A lysine on a strand of the target, a SET domain-containing protein from Acidobacteriota, marked the binding site: it offered the starting nanobody both a charged side chain and a backbone open to hydrogen bonding.

Target sequence: MIEKRHSRIQGWGVFATEPIPKNRRIVTYAGEKITNKESLKREERYLKRGHIWCFKLNRLYVRDAAVGGNVARYINHSCTPNCYTQVIGDTIWIRAARSIRKGEELTYDYSTDGVGSVRCRCRPGCNVML

Starting nanobody (VHH): EVQLVESGGGLVQPGGSLTLSCAASGFTIGIYNLAWYRQAPGKKRELVAGIHNRGLIAYADSVKGRFTISRDNAKNSVYLQMNSLRAEDTAVYYCAAIRVNKNDENSPIYWGQGTLVTVSS

Predicted starting complex, target first:
Amino acid sequence: MIEKRHSRIQGWGVFATEPIPKNRRIVTYAGEKITNKESLKREERYLKRGHIWCFKLNRLYVRDAAVGGNVARYINHSCTPNCYTQVIGDTIWIRAARSIRKGEELTYDYSTDGVGSVRCRCRPGCNVML
Amino acid sequence: EVQLVESGGGLVQPGGSLTLSCAASGFTIGIYNLAWYRQAPGKKRELVAGIHNRGLIAYADSVKGRFTISRDNAKNSVYLQMNSLRAEDTAVYYCAAIRVNKNDENSPIYWGQGTLVTVSS
Repeated sequence: MIEKRHSRIQGWGVFATEPIPKNRRIVTYAGEKITNKESLKREERYLKRGHIWCFKLNRLYVRDAAVGGNVARYINHSCTPNCYTQVIGDTIWIRAARSIRKGEELTYDYSTDGVGSVRCRCRPGCNVML
Repeated sequence: EVQLVESGGGLVQPGGSLTLSCAASGFTIGIYNLAWYRQAPGKKRELVAGIHNRGLIAYADSVKGRFTISRDNAKNSVYLQMNSLRAEDTAVYYCAAIRVNKNDENSPIYWGQGTLVTVSS
């Protein structure tokens, strides 16, 4: 269904190898379940190497794709994504936000707008990472 | 030990200018998103300006066109140029470093002690 390839967005990316219908559960974001406190320690190390591998599950836990991760860790961010994420219990699903053609790069909004309580206010619904 | 230390606050007349500086130690700012917040007496702390580790910038509507955020990764510092100051800009200004992980917005992890800016005749 999907494969890792070189991306025009950044580094590696993940691409559809067949058509994917809207709302299809594509892949889980795999990795070690760790505490939020442990994640803070690891995130600094990963960021120094240019990686964002930690995905927040809830207030207590994070999924760290650097340990036991899968291809989902290479899915790139977009402000106009073709995928969305859904956390169900301890499982992070990547799902199609619309019909995706064969050969399209999968993207989702990382929701890492990053600057306190300020969202990008250039337009309603903008999730530009700051 | 991780520290962010603000400087450059003070008393200024309406229409005046100030430059705030924030020096970081114990970590490298280049990999973090950085921001300035302010808190006026009796009010909640609010975001003023943010700068992404790749250079994208955002401002609160109340300061657009008047304030400019910048970073100097070689000096491990972030700055806020404040022009055309108004009485409502009176506040303690804080520098912050912002966590970068997926599905986690609004996560400042390091804060400075604050520097007071007073805009008064």

All structures were predicted, and all outcomes were computed from their interfaces rather than measured. Residues are numbered sequentially along each chain, not by an antibody scheme.

That lysine, target Lys56, formed a salt bridge with Asp104 in the binder's CDR3 loop. In the same loop, Lys102 and Asn103 hydrogen-bonded to the target's backbone, Arg99 paired with Glu43 on a target helix, and Val100 rested against target Leu47 and Ile52. Each variant was made from the current lead, the best design up to that point.

## H52F and D104G

Together, H52F in CDR2 and D104G in CDR3 reduced predicted binding. Binder His52 had lain against target Met129, while Asp104 had made the Lys56 salt bridge and a backbone hydrogen bond to target Ser111. Glycine removed the charge and probably loosened the loop, but the variant could not be placed reliably, and either mutation may have been responsible.

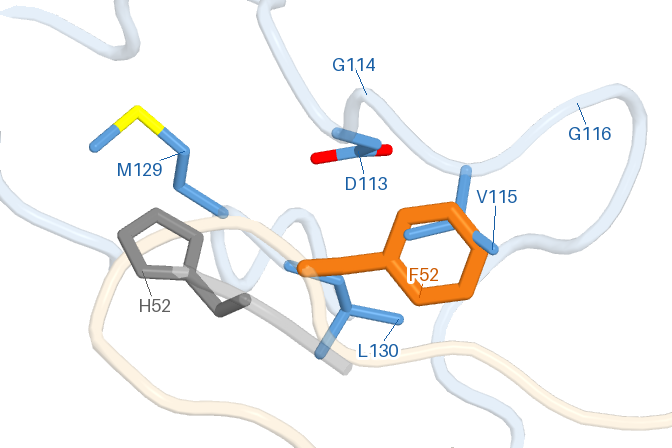
H52F overlaid on the earlier pose near target Val115, Met129 and Leu130, with the old side chain gray, the new one orange and target residues blue. In every panel, a dashed line is a polar contact in that particular model; the text counts only contacts that most of the models share.

## F27P

The CDR1 mutation F27P scored far below the starting design. Binder Phe27 had no stable target contact, and the variant's pose was uncertain, so contacts did not explain the loss. Replacing an aromatic ring with proline may have disturbed the loop's own fold.

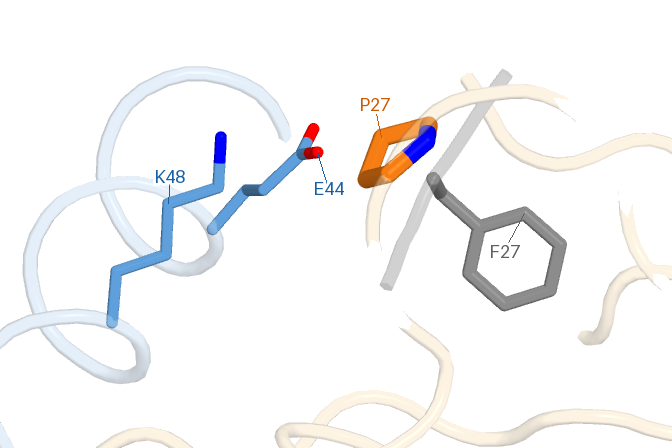
F27P overlaid on the earlier pose, with target Glu44 and Lys48.

## N106S and P108N

With N106S and P108N, predicted binding fell sharply. Neither CDR3 residue had consistently touched the target, and no dependable pose emerged. An indirect effect is plausible, since the ring of Pro108 may have helped hold the loop in shape.

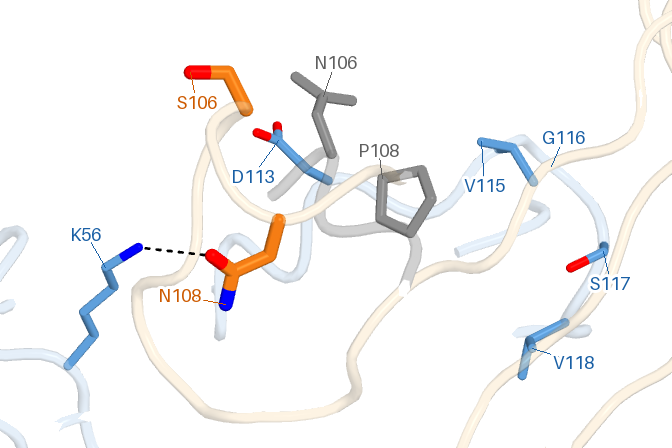
N106S and P108N, with target Lys56, Asp113 and Val115.

## N101D and N103T

The CDR3 pair N101D and N103T greatly reduced predicted binding. Binder Asn101 had hydrogen-bonded to target Glu43, and Asn103 had engaged target Phe55 and the backbones of Lys56 and Tyr110. The new contacts were uncertain, but aspartate may have repelled Glu43, and branched threonine may have fitted poorly against the strand.

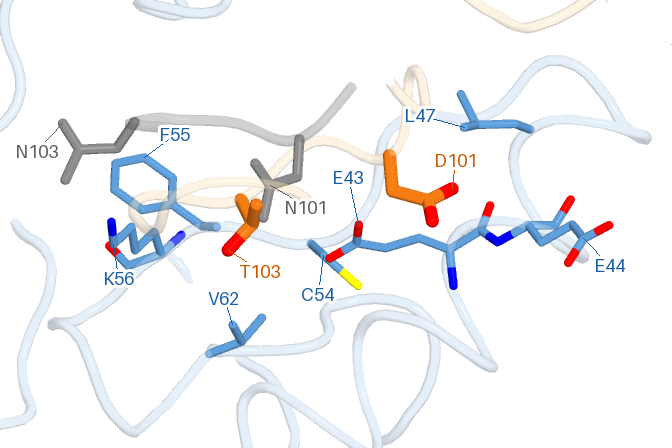
N101D and N103T overlaid on the earlier pose, with target Glu43, Phe55 and Lys56.

## N101G and N106D

A variant carrying N101G and N106D also scored far below the start. Glycine removed the side chain that had met target Glu43 and Cys54, while aspartate added charge at a position without a regular partner. With no trustworthy pose, lost packing was only one possible explanation.

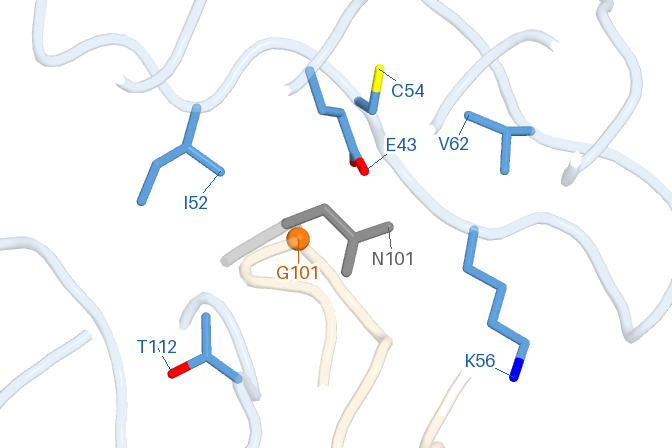
N101G, with target Glu43, Cys54 and Lys56.

## N53F and N101L

Combining N53F in CDR2 with N101L in CDR3 improved predicted binding, and this variant became the current lead. Binder Leu101 gave up the hydrogen bond to target Glu43 and nestled against Cys54, Phe55, Lys56 and Val62. Binder position 53 had no stable contact before or after. A nonpolar side chain suiting this strand surface is therefore the likelier explanation, although the mutations were not separated.

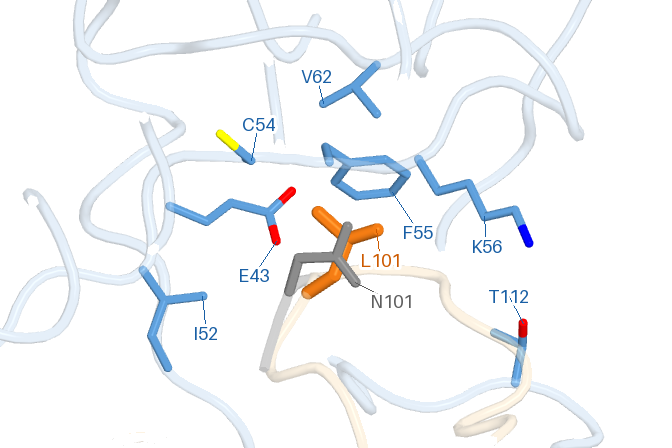
N101L, with target Cys54, Phe55, Lys56 and Val62.

## H52L and L101Y

With H52L and L101Y, the design scored below the current lead. Binder residue 52 traded glancing contact with target Met129 and Leu130 for packing on Val115. Tyr101 hydrogen-bonded to target Asn36 and kept Lys56 and Val62, but left Cys54 and Phe55. The pose shifted, breaking the bond from binder Arg99 to Asn36 and separating binder Ile31 and Val100 from target Lys48 and Leu47, respectively. Tyrosine may have been too large for leucine's place.

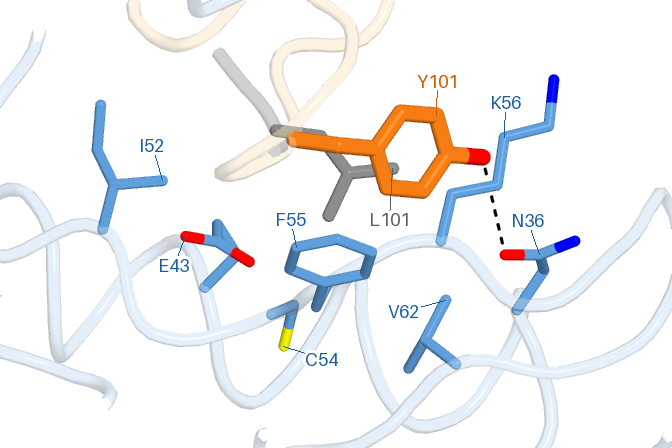
L101Y, with target Asn36, Cys54, Lys56 and Val62.

## R99K and D104T

R99K and D104T left predicted binding much reduced. Binder Arg99 had hydrogen-bonded to target Asn36 and Ser39 while pairing with Glu43, and Asp104 had paired with target Lys56. Lysine lacks arginine's broad hydrogen-bonding head, and threonine is uncharged, so both anchors may have weakened. The pose was too uncertain to confirm this.

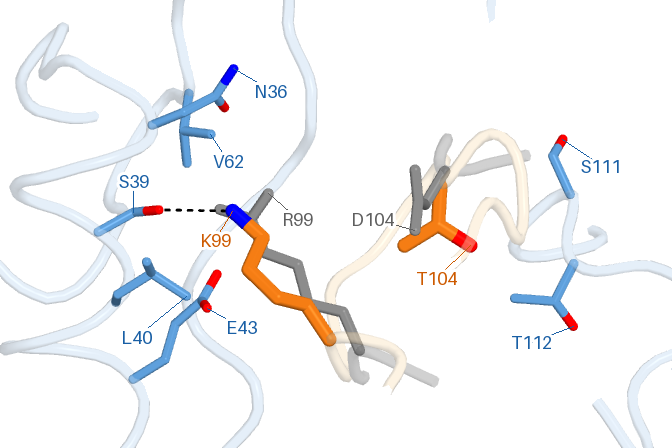
R99K and D104T, with target Asn36, Ser39, Glu43 and Ser111.

## L101D and N106S

The variant with L101D and N106S scored far below the current lead. Binder Leu101 had covered the target patch around Cys54 and Val62, whereas Asn106 had only grazed target Ser111 and Gly114. No reliable pose was obtained, but burying a carboxylate on that patch, near target Glu43, would probably be costly.

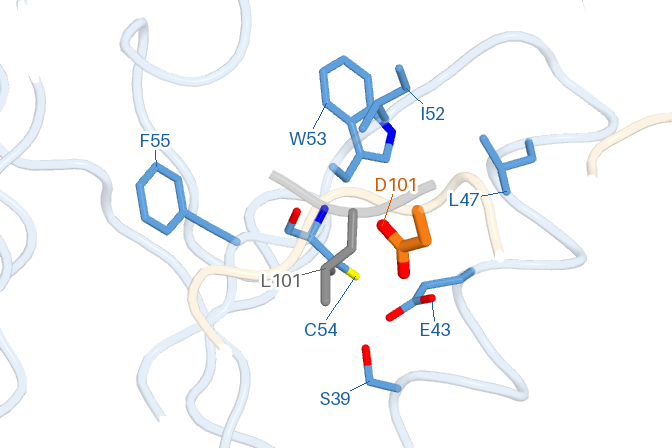
L101D overlaid on the earlier pose, with target Glu43, Cys54 and Phe55.

## N33Y and R99H

Pairing N33Y in CDR1 with R99H in CDR3 strongly reduced predicted binding. Binder Asn33 had no regular contact to lose. Histidine, shorter than arginine and mostly neutral, probably could not maintain the salt bridge to target Glu43. The complex was not modelled with confidence, and the added tyrosine bulk may also have mattered.

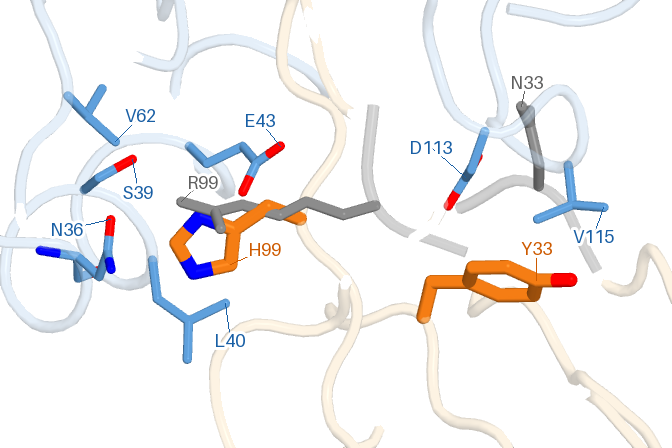
R99H and N33Y, with target Asn36, Glu43, Asp113 and Val115.

## L56F

L56F in CDR2 left predicted binding essentially unchanged and was not kept. Binder Leu56 had just brushed target Val128, and phenylalanine packed against it more fully. Extra contact with this target loop apparently added little.

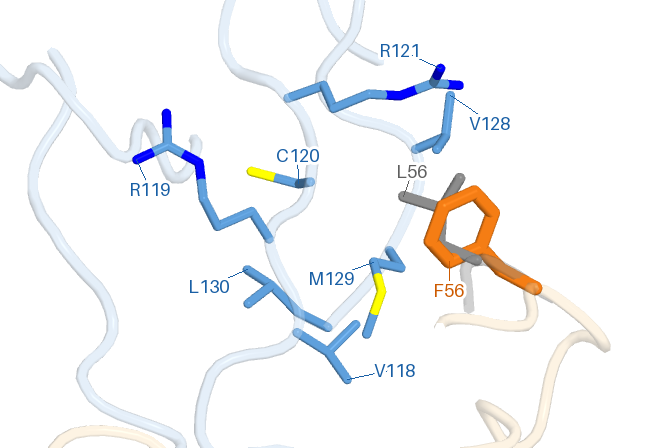
L56F, with target Val118, Cys120 and Val128.

## V100M and L101P

The adjacent mutations V100M and L101P scored far below the current lead. Binder Val100 had fitted against target Leu47 and Ile52, and Leu101 against the strand carrying target Lys56. The variant's placement was unreliable, but proline may have distorted the CDR3 backbone, and the longer methionine may have been crowded.

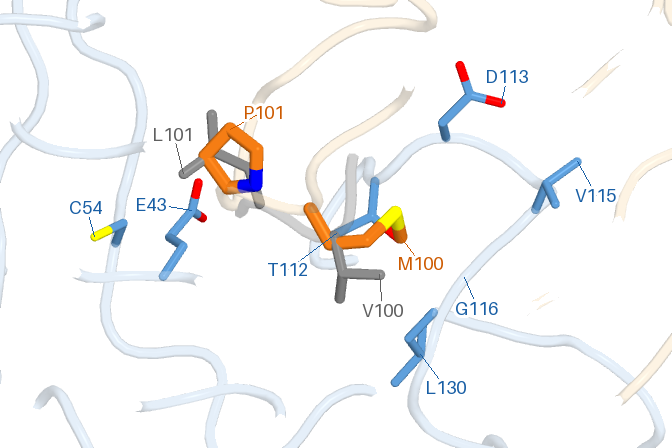
L101P and V100M, with target Glu43, Cys54 and Thr112.

## L56R and D104P

The combination of L56R and D104P scored above the current lead and replaced it. Binder Arg56 lay against target Ser117 and Val118, while Pro104 exchanged the salt bridge to target Lys56 for packing on Phe55. Binder Lys102 lost hydrogen bonds to target Tyr29 and Ile52 but gained a backbone bond with Tyr108. Proline may have stiffened CDR3 enough to offset the lost charge pair, though this variant did not isolate its effect.

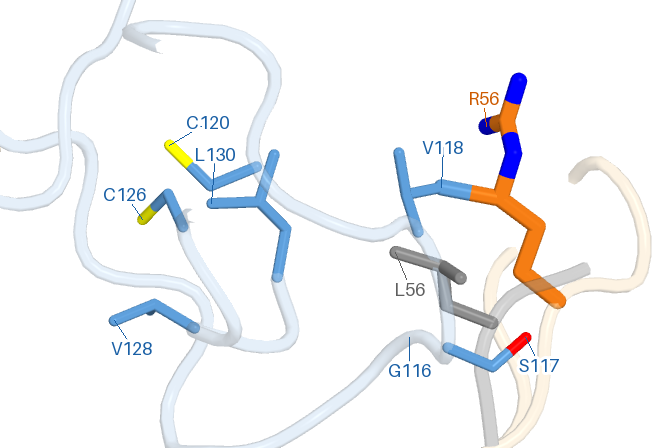
L56R, with target Ser117, Val118 and Val128.

## R56L and E105D

R56L and E105D together improved predicted binding, and both were carried forward. The restored binder Leu56 left target Ser117 and Val118 and only skimmed Arg119. Binder Glu105 had rested on target Ser111, whereas Asp105 formed a salt bridge with target Lys56. As the pose shifted, binder Asn33 and Leu101 gained hydrogen bonds to target Thr112, and Lys102 recovered its bond to target Tyr29. Giving Lys56 an acidic partner again may have helped, although both mutations came at once.

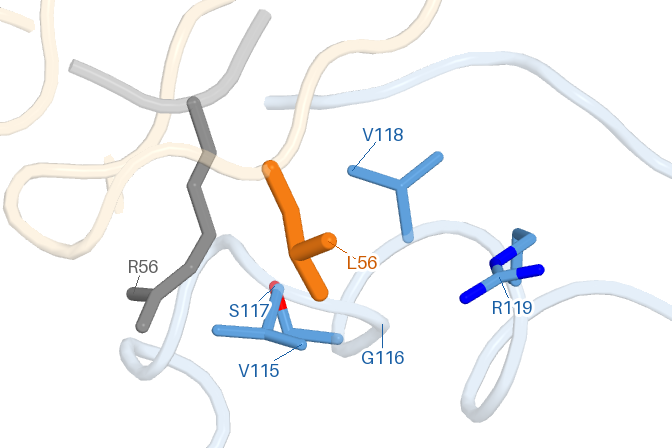
R56L, with target Ser117, Val118 and Arg119.

## N103G

On its own, N103G reduced predicted binding. Glycine kept the backbone hydrogen bond with target Tyr110 but lost asparagine's packing on target Phe55 and its bond to the Lys56 backbone. Neighbouring binder Leu101 and Pro104 also lost contacts with target Thr112. The asparagine side chain therefore appeared to pin this part of CDR3 to the strand.

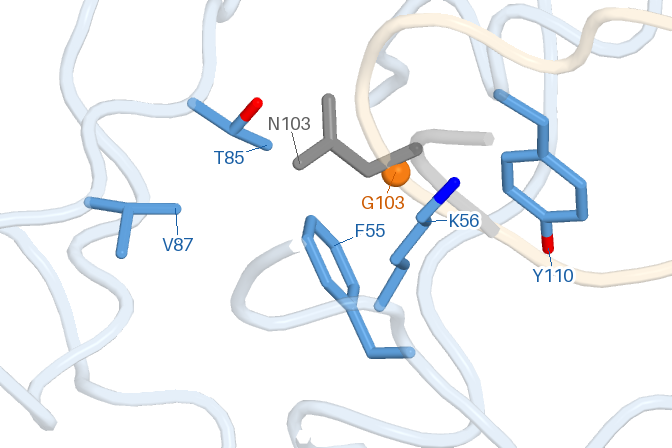
N103G, with target Phe55, Lys56 and Tyr110.

## R54D and L56R

After the CDR2 mutations R54D and L56R, predicted binding was about the same, and the current lead stood. Binder residue 54 swapped a hydrogen bond to target Gln10 for a backbone bond with Arg121. Binder Arg56 reached target Val118, Arg121 and the backbone of Arg119, which leucine had hardly met. Repulsion between Arg56 and Arg121 may have cancelled the benefit of these contacts.

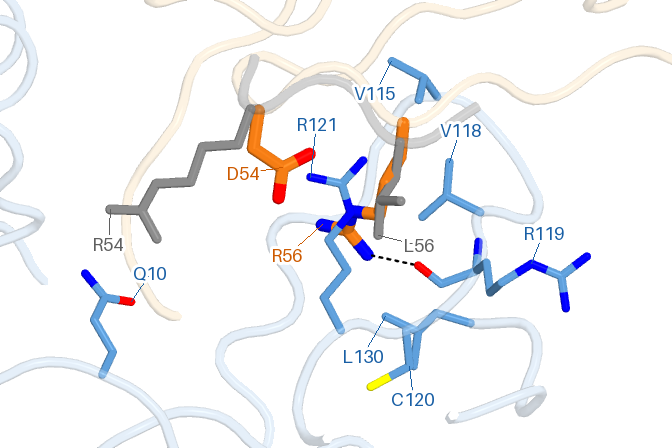
L56R and R54D, with target Gln10, Val118, Arg119 and Arg121.

## P104G

P104G scored below the current lead. Binder Pro104 had sat against target Ser111 and Thr112, whereas glycine made only a backbone hydrogen bond with Tyr110. Binder Lys102 exchanged its bonds to target Tyr29 and Lys56 for others to Tyr108 and Tyr110. This rearrangement suggested that proline supplied both packing and a useful restraint on the loop.

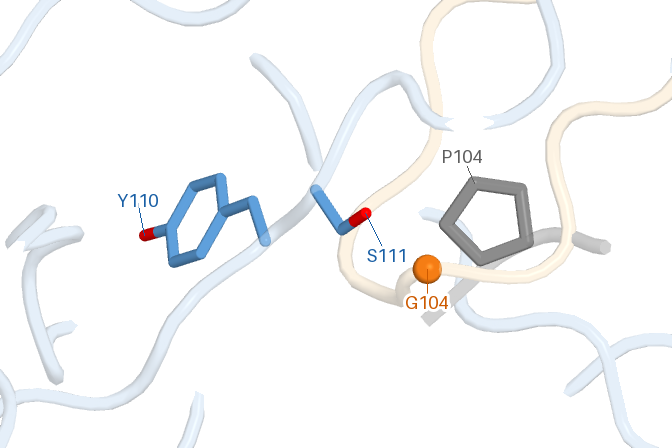
P104G with the earlier binder overlaid on the new pose, beside target Tyr110 and Ser111.

## I31L

The CDR1 mutation I31L improved predicted binding and was kept. Leucine touched the same target helix residues as isoleucine, Glu44, Leu47 and Lys48, but neighbouring binder Tyr32 gained packing and a hydrogen bond with Glu44. Moving the side-chain branch away from the backbone may have let CDR1 settle better against the helix.

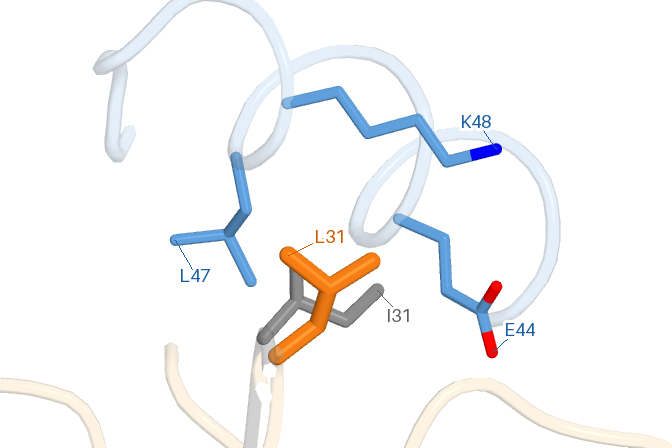
I31L, with target Glu44, Leu47 and Lys48.

## Final design and target preferences

The best design carried I31L, N53F, N101L, D104P and E105D. It scored far above the start, and its interface was predicted with confidence.

Final nanobody: EVQLVESGGGLVQPGGSLTLSCAASGFTIGLYNLAWYRQAPGKKRELVAGIHFRGLIAYADSVKGRFTISRDNAKNSVYLQMNSLRAEDTAVYYCAAIRVLKNPDNSPIYWGQGTLVTVSS

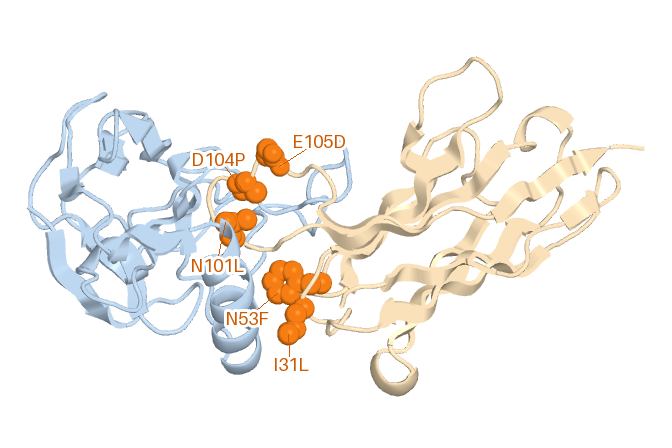
The final complex, with the target pale blue, the binder pale orange and side chains that differ from the start as orange spheres.

CDR3 carried most of the modelled interface. The predictions favored keeping Arg99 against target Glu43 and Asn36, compact nonpolar Val100 against target Leu47 and Ile52, and leucine at 101 beside target Cys54. Binder Lys102, never varied, and the small amide of Asn103 fastened the loop to the strand bearing target Lys56. Rigid proline was preferred at 104, with aspartate at 105, although the latter's salt bridge was absent from the final model. Of these CDR3 preferences, only Asn103 and Pro104 were tested singly, each against glycine.

Elsewhere in the binder, the predictions favored leucine at 31 against the target helix, while position 56 tolerated several side chains and Phe53 ultimately rested on target Leu47 and Leu130. They argued against proline at 27 and glycine at 103 or 104. Less certainly, because the mutations were paired, they also argued against replacing Arg99, altering Asn106 and Pro108, or putting aspartate, glycine, proline or bulky tyrosine at 101.